Interviewer: The target is the RuvC-like resolvase from Sourvirus.

Target sequence: MPRIIGLDVSLTDTGVAVINPFGLTVDRVRSKPTGSTYLEASMRIDTICAQIEGRLMAAQPELVVIESPAFASKTGQAHTRAWLWGRVFDLARRHADVLTATPQAVKMYATGAGNADKDEVLAAVVRRYPNLAVTNNNTADAVILAAMGSHYLGEPIANAPTAKTHLRALDKLAR

Starting minibinder sequence: MRKLSLEQLEGALSGYSNEVINHVPEMSKKELEEMLKEVERLKKQINGNSKSAKRLRKLADYIISKLKKEIKKK

Here is the predicted structure of the unmutated complex.
């Protein structure tokens, strides 16, 4: 079983899923806003990145799968979210190979439909992995990203989807 | 590098804590011993007496205690 991390990058609640020879786990990196200045945002991003790097060091992944940004024009935090995402991508590629998946690919792998709602993805993950501590959409997406990574490498986790409607999502993983 | 920040140490120890909570029954004695060595190495890097440092040492001690109990069962 390959060592995989799935990352759903978020300022407040980054989802982190780990696949290794023992199985699949998920947890999160949480962060609260510290203020509105660029220095405060930079220090917050440093803290999040340091905690993600700790997970990379502990897990020793050969592949990291990150959900690509697909934000529409939500102002205010869009710059900071893009900044964090870029920092995390750079960090991850120094530790492992990196693939990205669009939100549509995540939905397609999880449910068979690329246009599924976030709640449908969460429900599918809870149903498929009932003993996993999936608490929100970000942890559910992280689980799907890690599962896509292992499946891409030819070693799907237990209870992975088998139908072509789900598996075609793997062709959408990109460098 | 070799010296980790408290935030990096927190990230790593949180990762090991999650593995212990979920996978200890699936791990061999050798795998448990290897993880124990690594957690002990991280604990030694925790410096100072800040609230964060004390909290991280408690987290490391929890992980170490859990691993040692499981190693004895093997």
């Amino acid at each position: 079983m390959p060592r995989i991390i799935g990352l759903d990058v978020s300022l407040t609640d980054t989802g982190v899923a780990v696949i290794n020879p023992f199985g699949l786990t998920v947890d999160r990196v949480r962060s609260k806003p510290t203020g509105s200045t660029y220095l405060e945002a930079s220090m917050r991003i440093d803290t999040i990145c340091a905690q993600i790097e700790g997970r990379l060091m502990a897990a020793q992944p050969e592949l990291v799968v990150i959900e690509s940004p697909a934000f529409a024009s939500k102002t205010g935090q869009a710059h900071t979210r893009a900044w964090l995402w870029g920092r995390v991508f750079d960090l991850a590629r120094r530790h492992a190979d990196v693939l990205t998946a669009t939100p549509q690919a995540v939905k397609m792998y999880a449910t068979g439909a690329g246009n599924a709602d976030k709640d449908e993805v969460l429900a599918a993950v809870v149903r498929r992995y009932p003993n996993l501590a999936v608490t929100n959409n970000n942890t559910a997406d992280a689980v799907i990203l890690a599962a896509m990574g292992s499946h891409y490498l030819g070693e799907p986790i237990a209870n992975a989807p088998t139908a072509k409607t789900h598996l075609r999502a793997l062709d959408k993983l990109a460098r | 590098m070799r010296k980790l920040s408290l935030e990096q140490l927190e990230g790593a120890l949180s990762g090991y804590s999650n593995e212990v909570i979920n996978h200890v029954p699936e791990m061999s004695k050798k795998e448990l011993e290897e993880m124990l060595k690594e957690v002990e190495r991280l604990k030694k890097q925790i410096n100072g007496n800040s609230k964060s440092a004390k909290r991280l040492r408690k987290l490391a001690d929890y992980i170490i205690s859990k691993l040692k109990k499981e190693i004895k069962k093997k």

Designer: Every structure and binding outcome here is a prediction, computed from models of the binder and target together rather than measured.

Interviewer: The first round is E7P, in the binder's first helix. What happens?

Designer: Predicted affinity increases. The binder's Glu7 only grazes Thr47, Ala50 and Gln51 on a target helix, whereas Pro7 packs against Thr47 and Ala50. A compact, nonpolar ring probably suits those small side chains better than a long, charged one does. E7P joins the parent sequence.

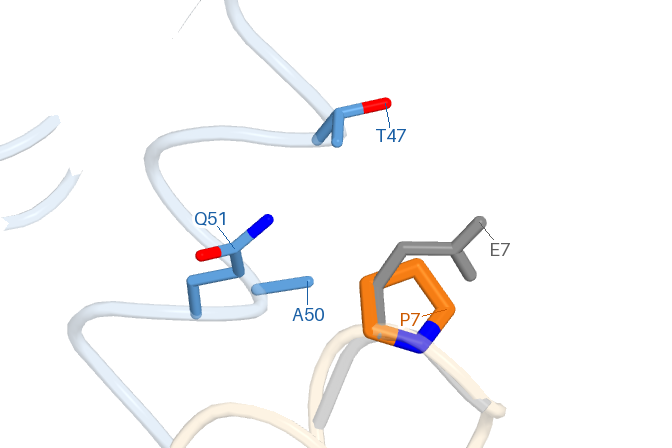
E7P beside target Thr47, Ala50 and Gln51, with the old side chain gray, the new one orange and the target's residues blue. In every panel, a dashed line is a polar contact in that particular model; the text goes by what most predictions agree on, which may be fewer bonds.

Interviewer: What about G11D, in the same binder helix?

Designer: It brings a large predicted loss. Gly11 hydrogen-bonds through its backbone to target Arg55, while the Asp11 variant cannot be placed on the target with confidence. Glycine may allow a close approach that a side chain obstructs, though there is no reliable structure to confirm that.

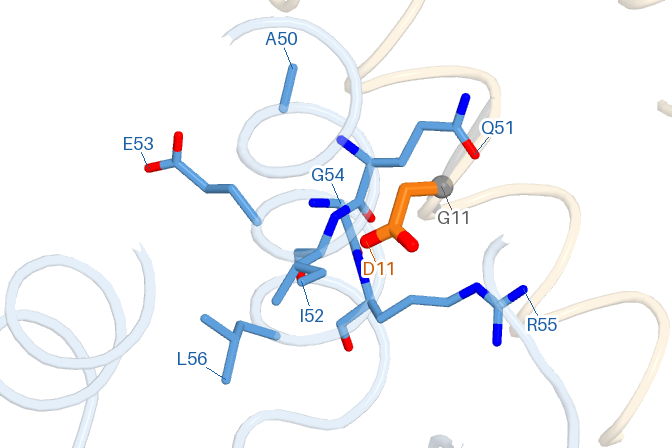
G11D laid onto the earlier design's pose, near target Ala50 through Leu56.

Interviewer: And E19Y, farther along?

Designer: Predicted affinity is much lower. Glu19 hydrogen-bonds to Asn20 on a target strand. Tyr19 also bonds to Asn20 and packs against it and Phe22, but binder Pro7 loses Ala50, and binder Asn18 loses its hydrogen bond to Thr25. Fitting the ring in may shift the whole helix.

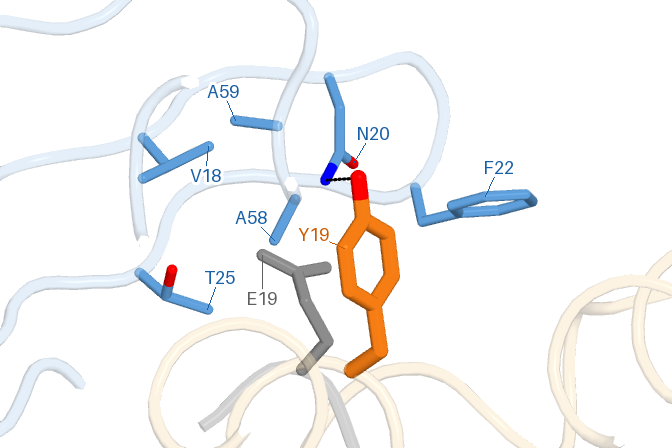
E19Y with nearby target residues, including Asn20, Phe22 and Thr25.

Interviewer: How does A12Y fare?

Designer: It is predicted to diminish binding sharply. The binder's Ala12 rests against Gly54 in the target helix. Tyrosine also reaches Met57 and Ala58, but binder Pro7 comes off Ala50 and binder Tyr16 off Ala58. That suggests the ring wedges the helices apart.

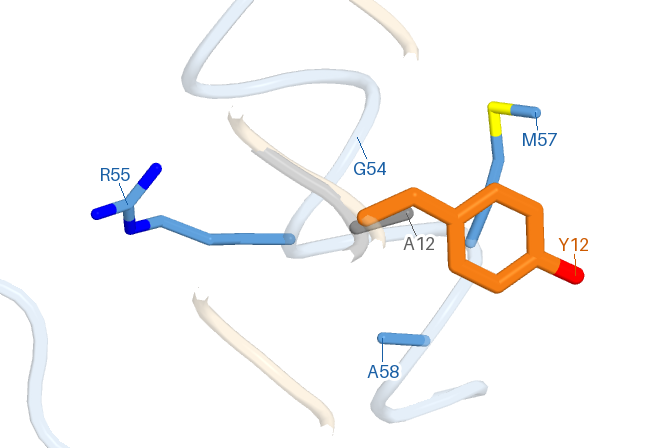
A12Y facing target Gly54, Arg55, Met57 and Ala58.

Interviewer: What does P7L do?

Designer: Predicted affinity decreases steeply, so proline stays. Leu7 retains target Thr47 but gives up Ala50. Elsewhere, binder Glu10 gains packing and a hydrogen bond with Gln51, and binder Asn18 bonds to the backbone of Val26, yet these do not compensate. Proline's shape or rigidity seems to matter more than simply being nonpolar.

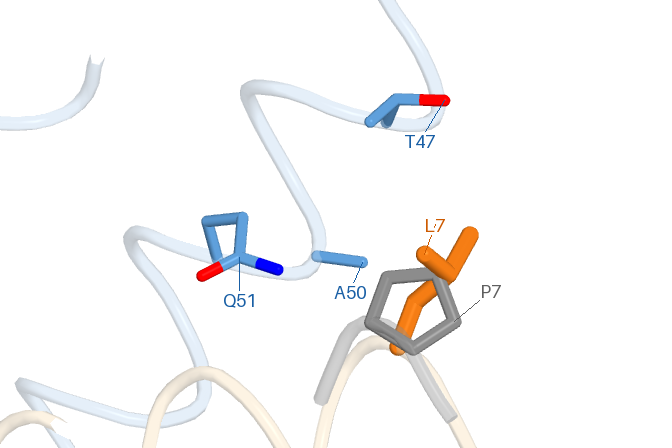
P7L next to target Thr47, Ala50 and Gln51.

Interviewer: What comes of E19Q?

Designer: Predicted affinity is about the same. The hydrogen bond from Glu19 to target Asn20 gives way to one from Gln19 to the backbone of Ala58. The negative charge looks dispensable when a similarly sized polar group finds another partner. The parent sequence keeps glutamate.

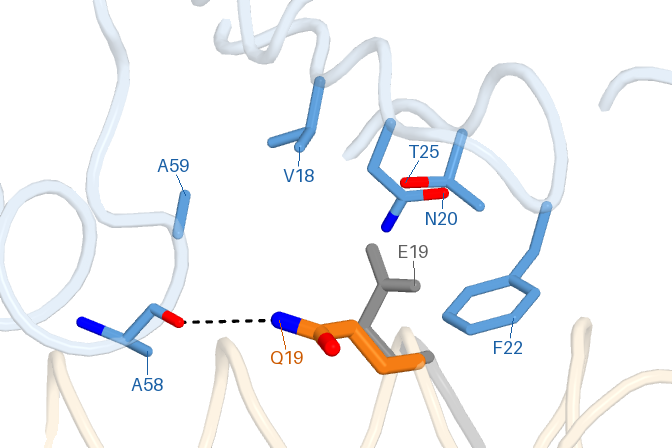
E19Q among target residues including Asn20 and Ala58.

Interviewer: And Q8T, beside the binder's proline?

Designer: There is no clear predicted gain or loss. Gln8 packs against target Ala50 and hydrogen-bonds to Glu53. The shorter Thr8 packs against both without that bond, and Pro7 loses Ala50. Neither lost contact appears essential here. Gln8 stays.

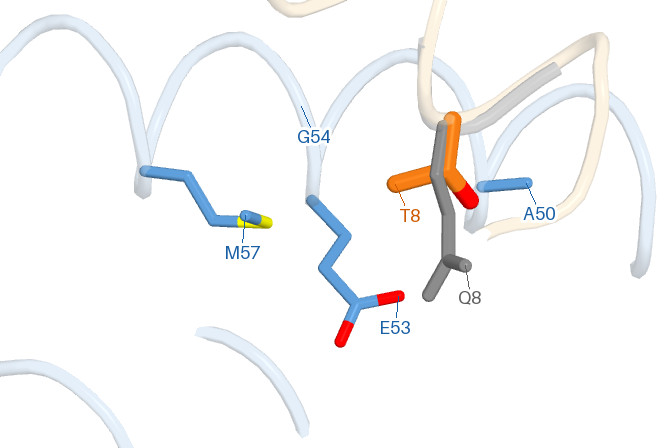
Q8T near target Ala50, Glu53, Gly54 and Met57.

Interviewer: What is the result of Y16F?

Designer: Predicted affinity holds steady. Both rings lie against Ala58 in the target helix, so the hydroxyl that distinguishes tyrosine seems to contribute little. The edit is not carried forward.

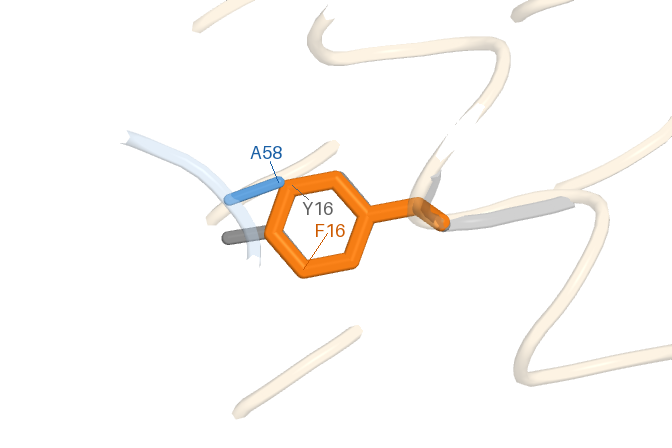
Y16F alongside target Ala58.

Interviewer: How about A12L?

Designer: That is a predicted loss. Leucine extends alanine's contact with target Gly54 to Met57 and Ala58. Since Gly54 has no side chain, the helices can sit close together there, and a branched residue may crowd them even as it touches more surface.

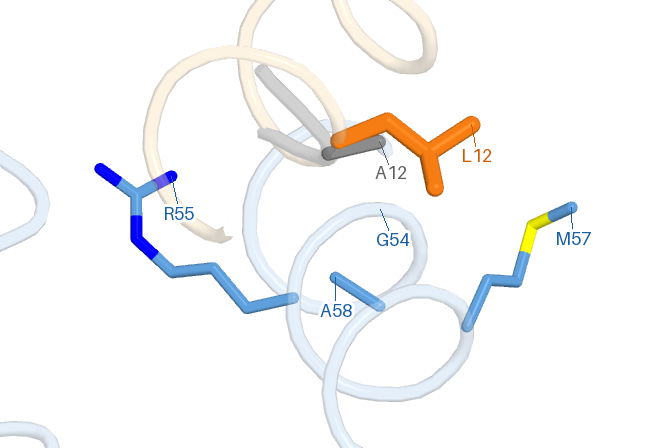
A12L opposite target Gly54, Arg55, Met57 and Ala58.

Interviewer: What happens with G11T?

Designer: Predicted affinity is far lower. As with aspartate, no trustworthy bound arrangement emerges, so the fate of the backbone bond to target Arg55 is unknown. A charged and a neutral replacement fare alike, which points to a lack of room, or to a need for glycine's backbone freedom.

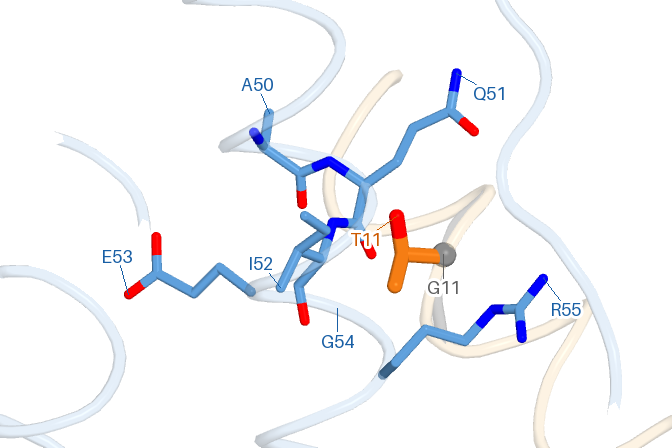
G11T superimposed on the earlier design's pose, near target Ala50 through Arg55.

Interviewer: And A12W?

Designer: Predicted affinity decreases. Tryptophan covers target Gly54, as alanine does, plus Met57 and Ala58, while binder Leu4 loses Met57 and Pro7 loses Ala50. Crowding is again plausible. However, tryptophan is larger than tyrosine and costs less, so size alone does not explain the order.

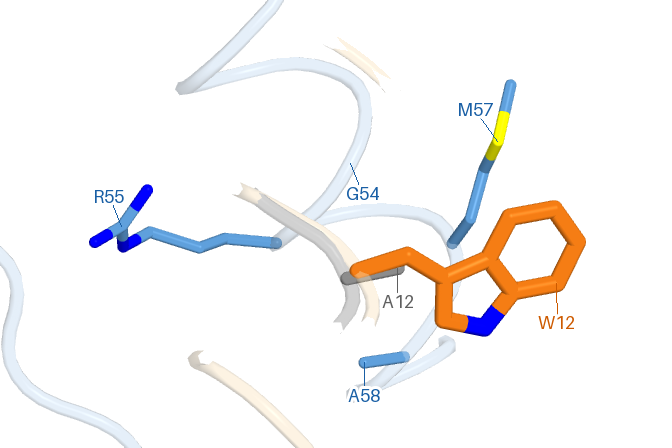
A12W with target Gly54, Arg55, Met57 and Ala58.

Interviewer: What does G15H do, about a helical turn along?

Designer: It is predicted to boost binding. The binder's Gly15 scarcely reaches target Arg55, whereas His15 packs against Ala58 and Ala59. The ring probably fills vacant space over these small residues, and no other contact is lost. G15H enters the parent sequence alongside E7P.

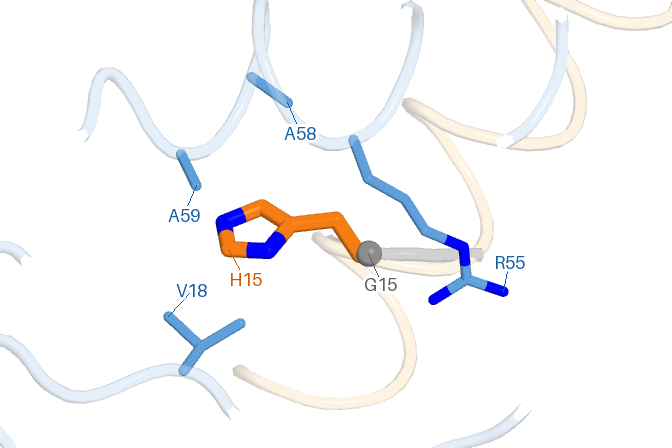
G15H near target Val18, Arg55, Ala58 and Ala59.

Interviewer: With that parent sequence, how does H23F fare?

Designer: The predicted loss is large. His23, in the binder's first helix, packs along target Phe22, Gly23, Leu24 and Thr25, where a loop meets a strand, and hydrogen-bonds to the backbone of Phe22. Phenylalanine preserves the packing but has no ring nitrogen to make that bond. The likely cost is a backbone polar group left covered without a partner, so histidine stays.

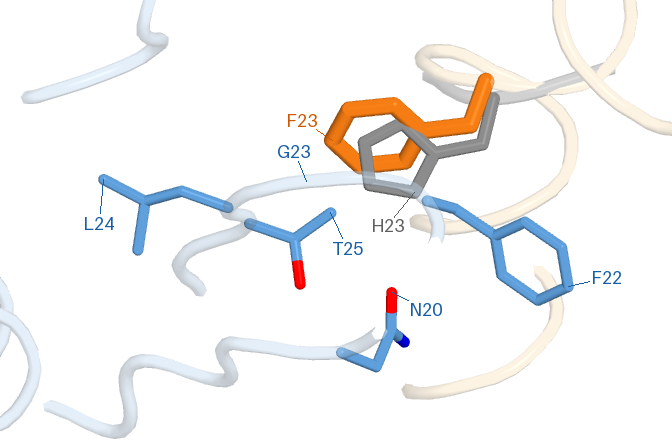
H23F beside target Asn20 and Phe22 through Thr25.

Interviewer: What about Q8V?

Designer: Predicted affinity is essentially unchanged. In this parent sequence, Gln8 packs against target Ala50 and Met57 and bonds to Glu53. Val8 keeps only Ala50, while binder Glu10 gains a hydrogen bond to Gln51, which may offset the difference. As with threonine, the position looks tolerant, and the edit is left out.

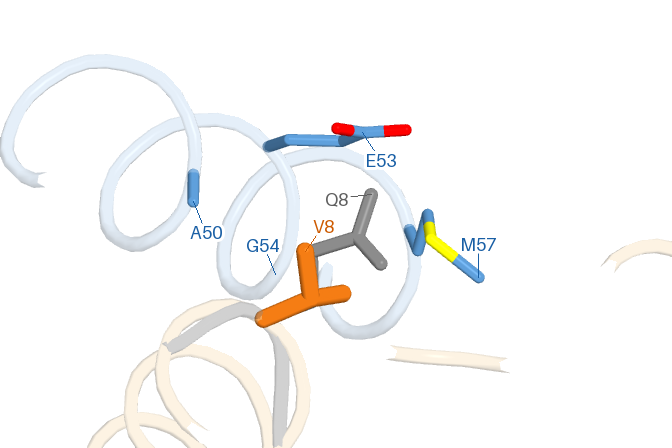
Q8V with target Ala50, Glu53, Gly54 and Met57.

Interviewer: And A12M?

Designer: Predicted affinity stays about level, so alanine remains. Methionine adds target Met57 and Ala58 to the Gly54 contact, just as leucine, tyrosine and tryptophan do, so the contacts do not explain its different outcome. Its flexible, unbranched chain may adapt to a tight space, although the parent sequence also now contains His15.

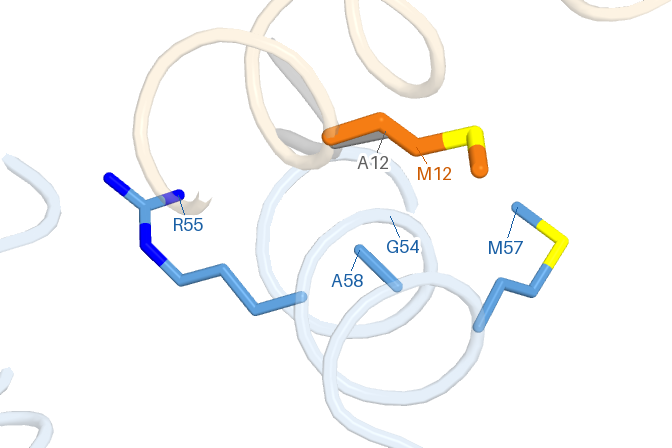
A12M against target Gly54, Arg55, Met57 and Ala58.

Interviewer: What comes of E26M?

Designer: It makes no appreciable difference to predicted affinity. Glutamate and methionine at this binder position both just brush Phe22 in the target loop. A nonpolar side chain could suit that ring, but it seems too peripheral here to benefit. The edit is not kept.

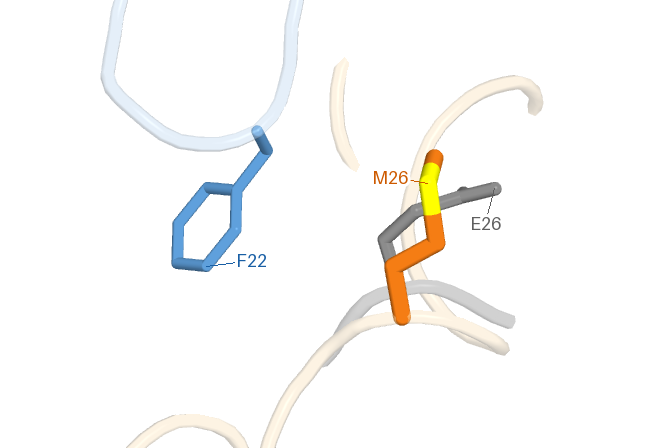
E26M near target Phe22.

Interviewer: Which design is best overall?

Designer: The one carrying E7P/G15H, whose predicted affinity is far higher than the starting design's and whose interface is modeled with confidence.

Final sequence: MRKLSLPQLEGALSHYSNEVINHVPEMSKKELEEMLKEVERLKKQINGNSKSAKRLRKLADYIISKLKKEIKKK

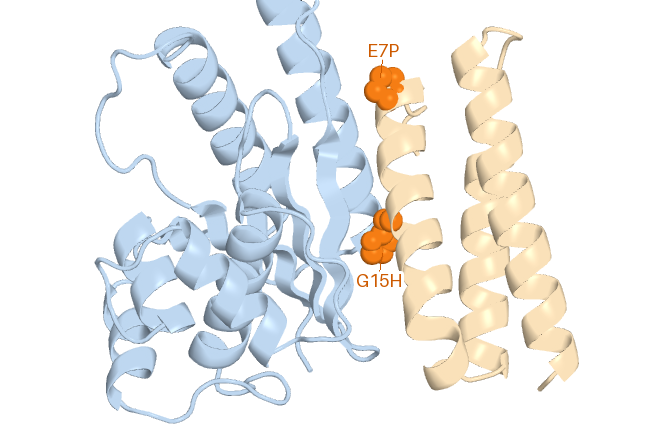
The whole final complex, with the target pale blue, the binder pale orange and the side chains that differ from the start as orange spheres.

Interviewer: So what does this target want from a binder?

Designer: The predictions favor a helix that lies closely along the target helix from Thr47 to Ala59 and reaches the strand and loop residues from Asn20 to Asp27.

Against the target helix, they favor a compact proline at binder position 7, over Thr47 and Ala50, and histidine at 15, over Ala58 and Ala59. Between them, position 11 is best left as glycine. Position 12, facing Gly54, suits alanine and tolerates methionine. Position 8 accepts glutamine, threonine or valine, and 16 accepts tyrosine or phenylalanine.

On the strand and loop side, they favor histidine at binder position 23, which combines packing with a hydrogen bond to the target backbone, and glutamate or glutamine at 19. Binder Asn18 and Asn22 lie against target Thr25, Met27 and Glu31 against Phe22, and Leu4 against Met57 back on the helix, but their preferences are untested.

The things to avoid are aspartate or threonine at 11, leucine or aromatic rings at 12, leucine at 7, tyrosine at 19 and a ring that cannot hydrogen-bond at 23. In these models, added bulk pays where it seems to fill an empty space while leaving the rest of the interface seated.